The target was the archaeal mannose-1-phosphate guanylyltransferase RfbM.

Target sequence: MSLVRRDSEVGREQAAGARKTYIQWLIDRRDGAPNFELRKFTLEPGGEIPAHLHPDIEHEQYVLRGEYTITLDGKPYKVGPGTAIFIPANTVHSYRNDGDEPAEFLCIIPRREKYGVVWVEEERGSR

Starting nanobody, numbered sequentially along the chain: QVQLVESGGGLVQPGGSLRLSCAASGFTIGDASMTWVRQAPGKGPEWIATILDSGRTFYADSTKGRFTISRDNAKNTLYLQMTSLKPEDTALYYCARFVISPDPLSGKTYRGPGTQVTVSS

Structure prediction before any mutation:
Amino acid sequence: MSLVRRDSEVGREQAAGARKTYIQWLIDRRDGAPNFELRKFTLEPGGEIPAHLHPDIEHEQYVLRGEYTITLDGKPYKVGPGTAIFIPANTVHSYRNDGDEPAEFLCIIPRREKYGVVWVEEERGSR
Amino acid sequence: QVQLVESGGGLVQPGGSLRLSCAASGFTIGDASMTWVRQAPGKGPEWIATILDSGRTFYADSTKGRFTISRDNAKNTLYLQMTSLKPEDTALYYCARFVISPDPLSGKTYRGPGTQVTVSS
Repeated sequence: MSLVRRDSEVGREQAAGARKTYIQWLIDRRDGAPNFELRKFTLEPGGEIPAHLHPDIEHEQYVLRGEYTITLDGKPYKVGPGTAIFIPANTVHSYRNDGDEPAEFLCIIPRREKYGVVWVEEERGSR
Repeated sequence: QVQLVESGGGLVQPGGSLRLSCAASGFTIGDASMTWVRQAPGKGPEWIATILDSGRTFYADSTKGRFTISRDNAKNTLYLQMTSLKPEDTALYYCARFVISPDPLSGKTYRGPGTQVTVSS
């Protein structure tokens, strides 16, 4: 069944494994979406998602608000509104908002019954 | 308690071969998805290869055709067979286990301390 909702109607959760970073599952499997899940991330000032990869999914992302740095296979990109980002499976990626304002981006992933993540930074360290 | 301990690193000349081992305890390696990652001095971590619990494998372009990931379930050990080694392969190599989760960021990663591979004349 089709649906239309505002993101304000979707609960905001702290993103697992991240710091000062929040996720809203805007349209996902609970709504009956068969192929894709649409999520919105908010990186507050100082927000960070440490370096990781996913063995079996890619991401398509679109920046809505603010600026942040995304690092892809070790190469940093400072991105802002209107930027589209493609992250293939097994690409090491990380996010960092070093600014004073929140940043927001959409993230589409393929629907899988289960997802893998390999944290390659900060997962073990005392930092 | 999950532990991973890598071994088999060392000094090798360009063109040489090494087999890295990752001994697992606290879980059955055949039920897990496993990854090799390397980190060279002054560089960020680099994904090398993944073997899923299904046995399906994936490789980074930088080492594809030269490195092979495998496992021996009877020995509960993961391997990375490396051939045609180059100086740029010099790095700390570590294995990691990841847990599959309904949420892409909810999974945990367990890794070992790593084994050093140095490729030089």

Every structure and every effect on binding described here was computed, and none was measured in an experiment.

The first design placed G107->I in the binder's CDR3 loop, and it ranked worse than the start. Neither sequence could be positioned reliably on the target, so there were no contacts to explain the difference. Glycine stayed.

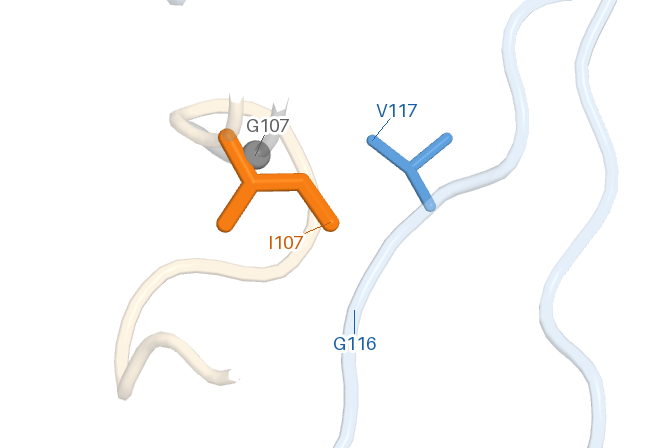
G107->I near target G116 and V117, with the old residue in gray, the new one in orange and the target in blue. Throughout, dashed lines are the polar contacts of just the one model drawn; the text counts only contacts that most of the models share.

With I100->L, also in CDR3, the modelled interface improved greatly. The binder now adopted a well-defined pose, in which L100 lay against target K114 and Y115. Leucine and isoleucine are equal in size, so the gain probably came from shape, since leucine branches farther from the backbone. This became the best design so far.

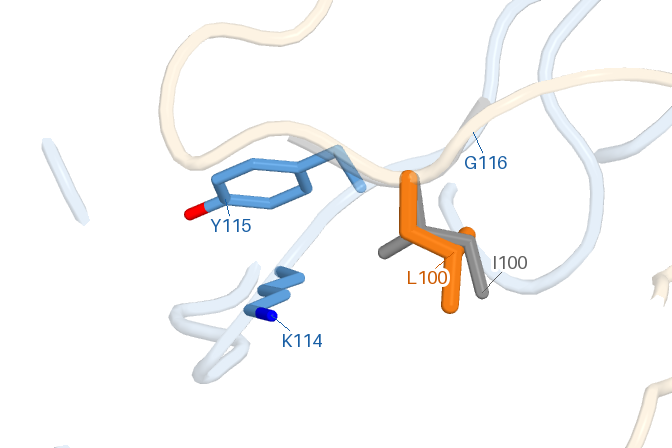
I100->L beside target K114, Y115 and G116.

Farther along CDR3, L105->K ranked far worse. The leucine had nestled among target A16, F41, H52 and W119, whereas the lysine variant had no dependable pose. Burying a charge in such a largely nonpolar pocket was probably too costly, and L105 was retained.

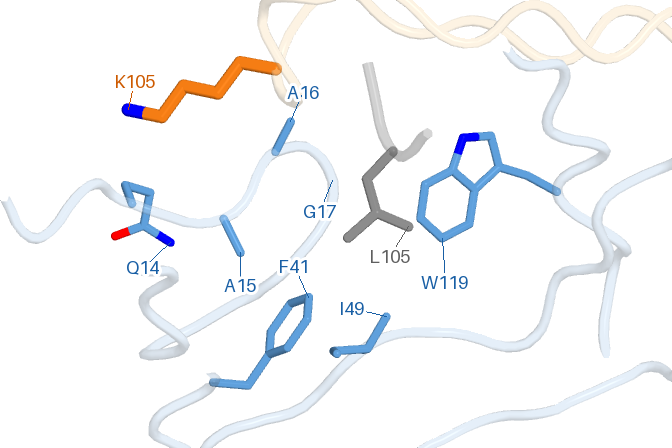
L105->K, overlaid on the earlier design's pose, with target residues including A16, F41, I49 and W119.

The mutation L100->Y improved the modelled interface. Tyrosine preserved the contacts with target K114 and Y115 and also reached G116. Because glycine leaves the backbone exposed, a broad, flat ring may have covered this stretch better than leucine could. Y100 was carried forward.

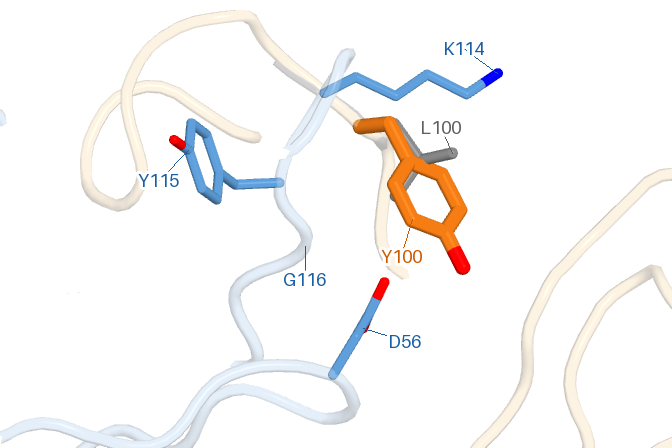
L100->Y with target D56, K114, Y115 and G116.

At the same position, Y100->N ranked worse. Asparagine still met target K114 and Y115 but no longer reached G116, suggesting that a small polar amide could not replace the surface of the ring.

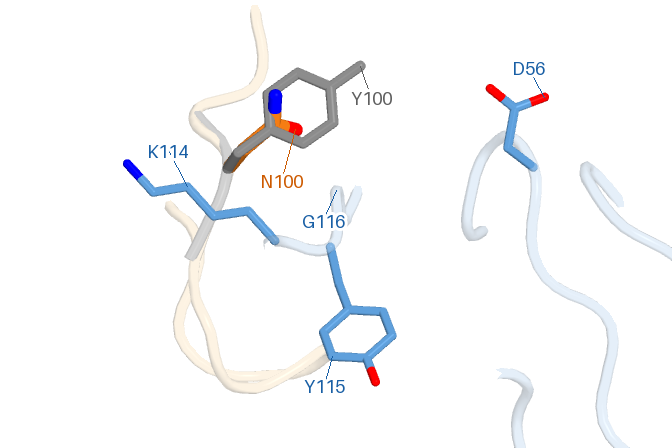
Y100->N near target D56 and K114 to G116.

The modelled interface also deteriorated with Y100->V. Valine likewise touched target K114 and Y115 while giving up G116, so nonpolar character without the reach of tyrosine seemed insufficient.

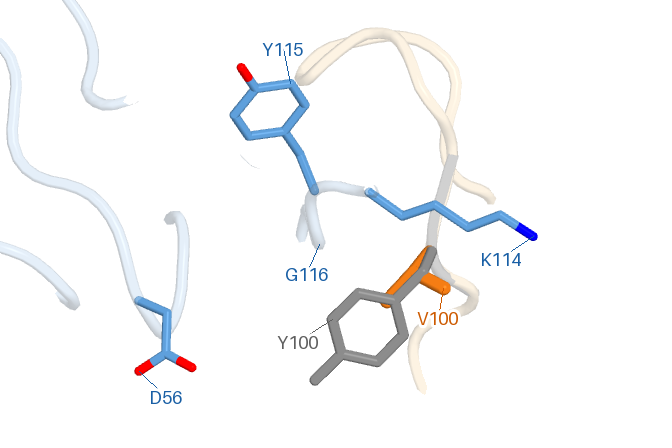
Target D56, K114, Y115 and G116 around Y100->V.

Introducing a negative charge through Y100->D gave a design that ranked worse. Aspartate stayed against target K114 and Y115 and formed a salt bridge with the lysine, but it too lost G116. Ion pairs at a protein surface compete with water, which may be why this one did not make up for the ring. Tyrosine remained in place.

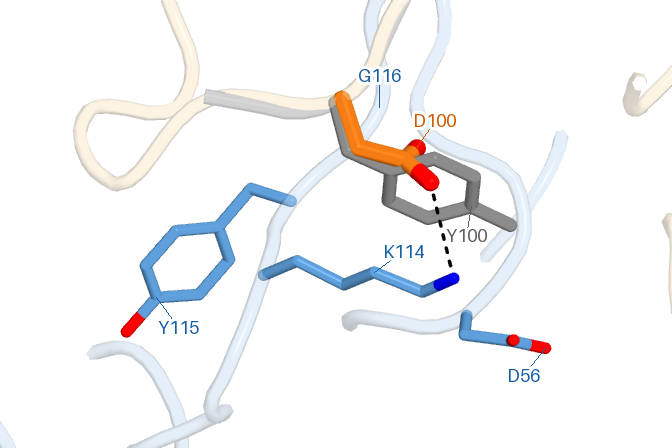
Y100->D alongside target D56, K114, Y115 and G116.

One residue earlier in CDR3, V99->A ranked far better. Valine had only grazed target Y115, while alanine made a backbone-to-backbone hydrogen bond with target V117. The neighbours adjusted too: binder A96 gained contact with target V118, and binder F98 with target L53 and H54. In exchange, binder P104 left target I57, and binder T109 lost its hydrogen bond to the target's V117 backbone. The smaller side chain probably let the loop settle against the target strand, showing how a mutation can act through the main chain. A99 joined Y100 in the best design so far.

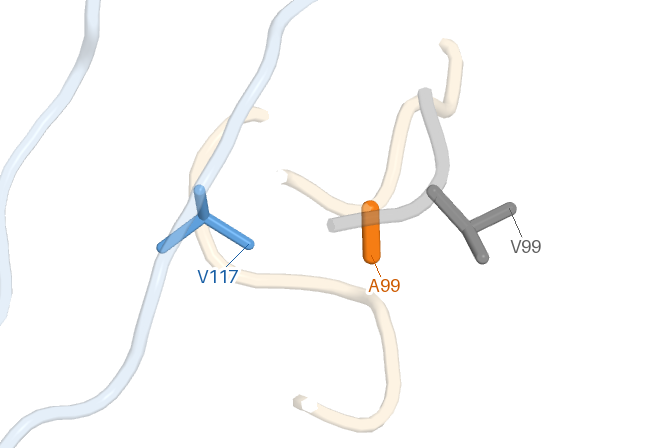
V99->A next to target V117.

The CDR3 mutation S101->Q made the modelled interface deteriorate. Both residues formed the same backbone-to-backbone hydrogen bond with target Y115, so the contacts did not reveal why the longer side chain was disfavored. Serine was kept.

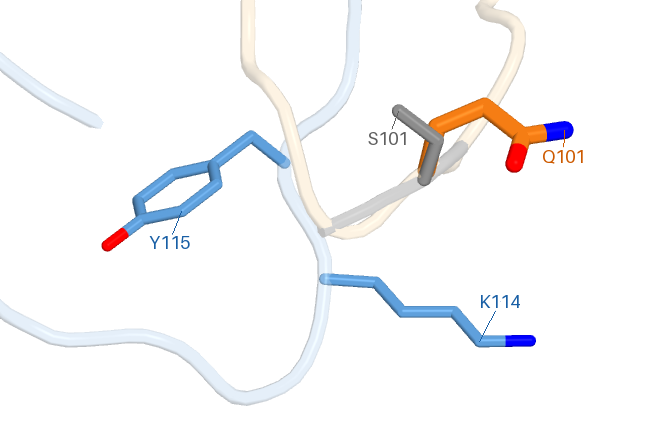
S101->Q with target K114 and Y115.

A design carrying G107->S ranked far worse, although the backbone hydrogen bond from this position to target W119 survived. The contacts left the drop unexplained. Glycine can adopt backbone angles that other residues resist, and a need for such a turn would fit both this result and the earlier one with isoleucine.

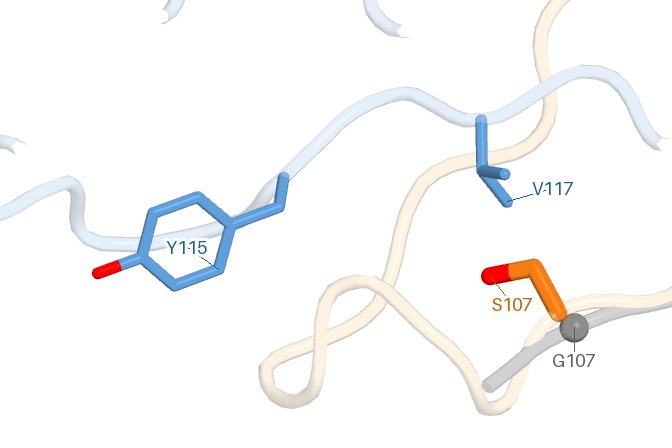
G107->S near target Y115 and V117.

In CDR2, L52->M left the ranking essentially unchanged. Leucine had only brushed target P55, whereas the longer methionine rested against P55 and D56. The added contact brought no predicted benefit, perhaps because ordering a flexible side chain has a cost of its own, and the mutation was not adopted.

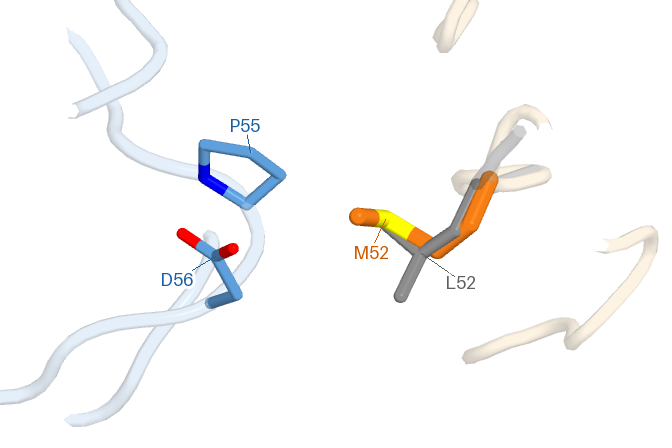
L52->M beside target P55 and D56.

Back in CDR3, the modelled interface deteriorated sharply with F98->L. Phenylalanine had bridged two target segments, L53 to P55 and G116 to V118. Leucine held only P55 and V118, and binder A96 also lost its contact with target V118. Leucine appeared to fit poorly between the two segments.

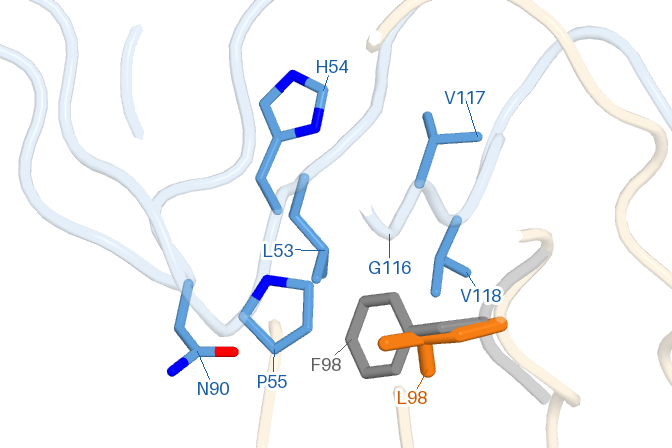
F98->L among target L53 to P55, N90 and G116 to V118.

The F98->V design ranked about level with the best design so far. Valine touched target P55, G116 and V118, and the contact between binder A96 and target V118 was again lost. Since valine is smaller than leucine, size alone could not account for the previous result. Phenylalanine and valine both reached target G116 while leucine did not, which offered a possible explanation. F98 stayed.

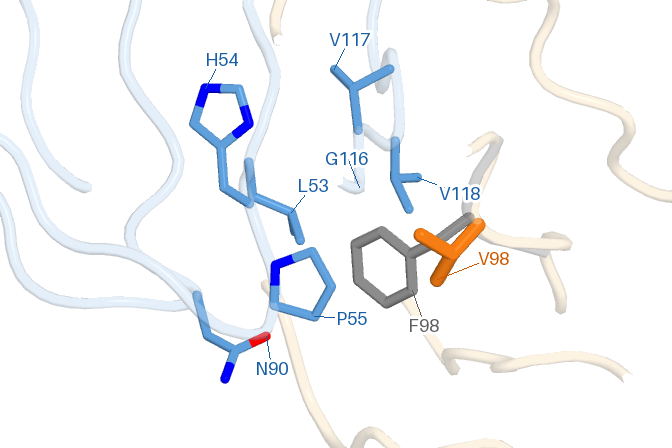
F98->V with target L53 to P55, N90 and G116 to V118.

Changing the middle of CDR3 with D103->F made little difference to the modelled interface. Aspartate had skimmed target A16, W25 and Y115, and phenylalanine only skimmed W25 and Y115, while binder L105 lost contact with target F41. The ring apparently found no pocket to fill and was not kept.

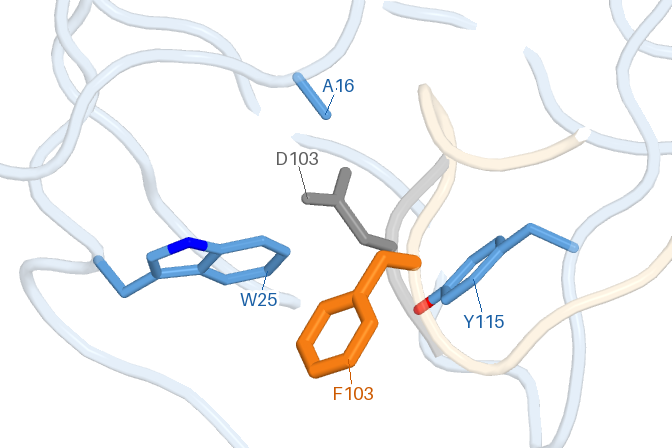
D103->F near target A16, W25 and Y115.

The adjacent mutation P102->G ranked far worse. Proline had made only glancing contact with target W25 and E113 to Y115, and glycine made none that persisted. Elsewhere, binder T35, F98 and L105 lost their respective contacts with target V118, G116 and A16. In the binder's framework, P45 now met target V92, and the W47 backbone formed a hydrogen bond to target D73. Such scattered changes suggested that the rigid proline had shaped the loop and so helped orient the whole binder.

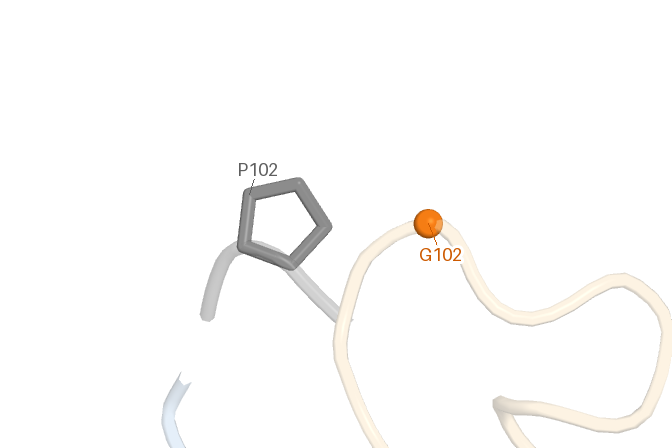
P102->G, with the earlier binder overlaid on the new pose and no target residue close enough to draw.

With S106->N in CDR3, the ranking held about steady. Serine had lightly touched target A16 and V117, and asparagine sat more fully against A16 alone. The exchange seemed to be an even one, so serine remained.

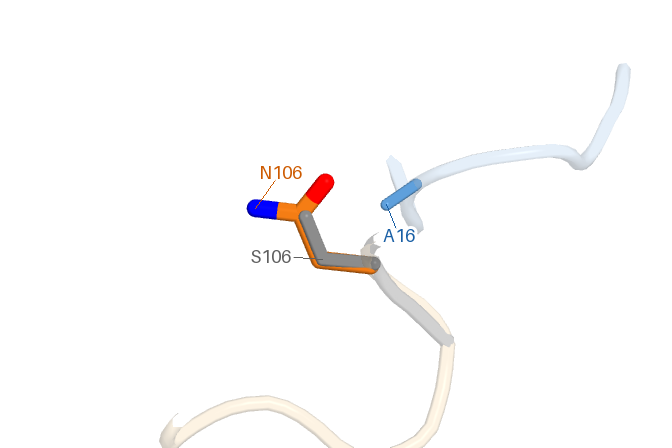
S106->N next to target A16.

The modelled interface was much the same after S101->T. The backbone hydrogen bond with target Y115 persisted, and binder Y100 gained a hydrogen bond to target D56 without lifting the rank. Taken with the glutamine result, this suggested that small hydroxyl-bearing residues suited the position. The mutation was not carried forward.

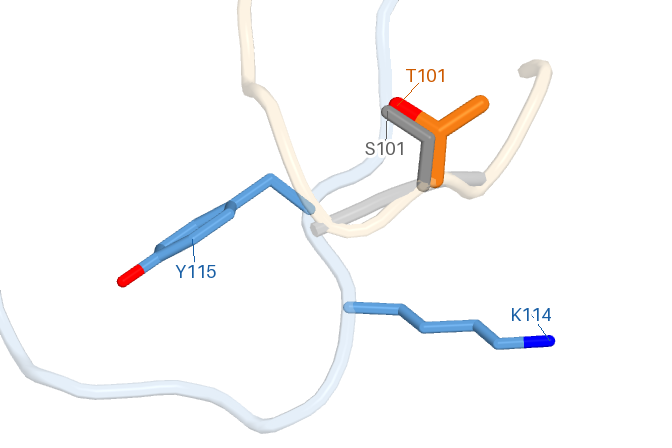
S101->T beside target K114 and Y115.

The S106->F design ranked about the same as the best design so far. Like asparagine, phenylalanine replaced the faint contacts of serine with firmer packing against target A16. Similar results from such different side chains implied a tolerant position, and serine was again retained.

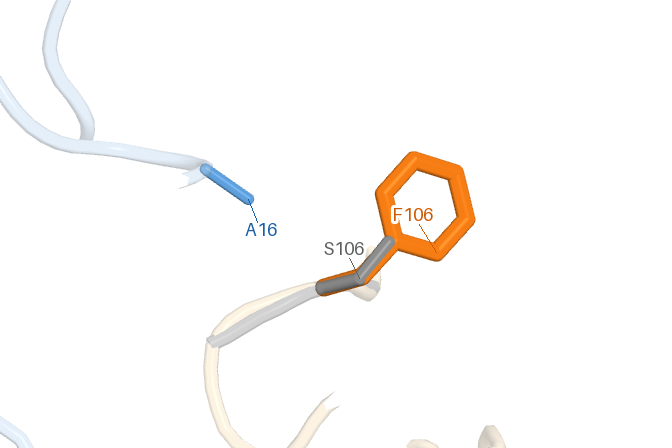
S106->F with target A16.

The best design overall differed from the start by V99->A + I100->Y. It ranked far better than the starting nanobody, and its interface was predicted with confidence.

Final sequence: QVQLVESGGGLVQPGGSLRLSCAASGFTIGDASMTWVRQAPGKGPEWIATILDSGRTFYADSTKGRFTISRDNAKNTLYLQMTSLKPEDTALYYCARFAYSPDPLSGKTYRGPGTQVTVSS

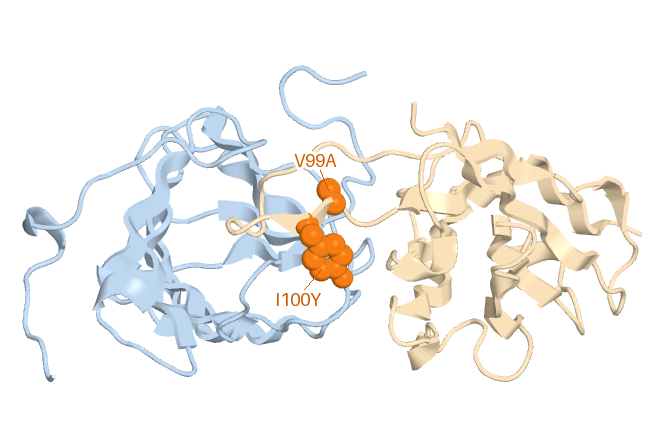
The whole final complex, with the target in pale blue, the binder in pale orange and the side chains changed by V99->A + I100->Y as orange spheres.

The predictions favored a binder whose CDR3 ran closely along target K114 to W119. The backbones of binder A99, S101 and G107 formed hydrogen bonds with target V117, Y115 and W119, respectively, and binder T109 bonded to the target's W119 backbone. Around this core, binder T35 and A96 met target V118, binder V37, P45 and R111 engaged target V120, and binder W47 and T50 contacted target N90.

Within the binder's CDR3, the preferred side chains were a small alanine at 99, a broad tyrosine ring at 100, serine or threonine at 101, and a nonpolar leucine at 105 for the pocket lined by target F41 and W119. Position 98 accepted phenylalanine or valine, both of which reached target G116. Binder P102 and G107 were best left alone, probably for the sake of loop shape.

The changes predicted to weaken the interface were leucine at 98, a return to valine at 99, smaller residues at 100, glutamine at 101, glycine at 102, lysine at 105 and an added side chain at 107. The substitutions tried at binder positions 52, 103 and 106 were tolerated but brought no predicted gain.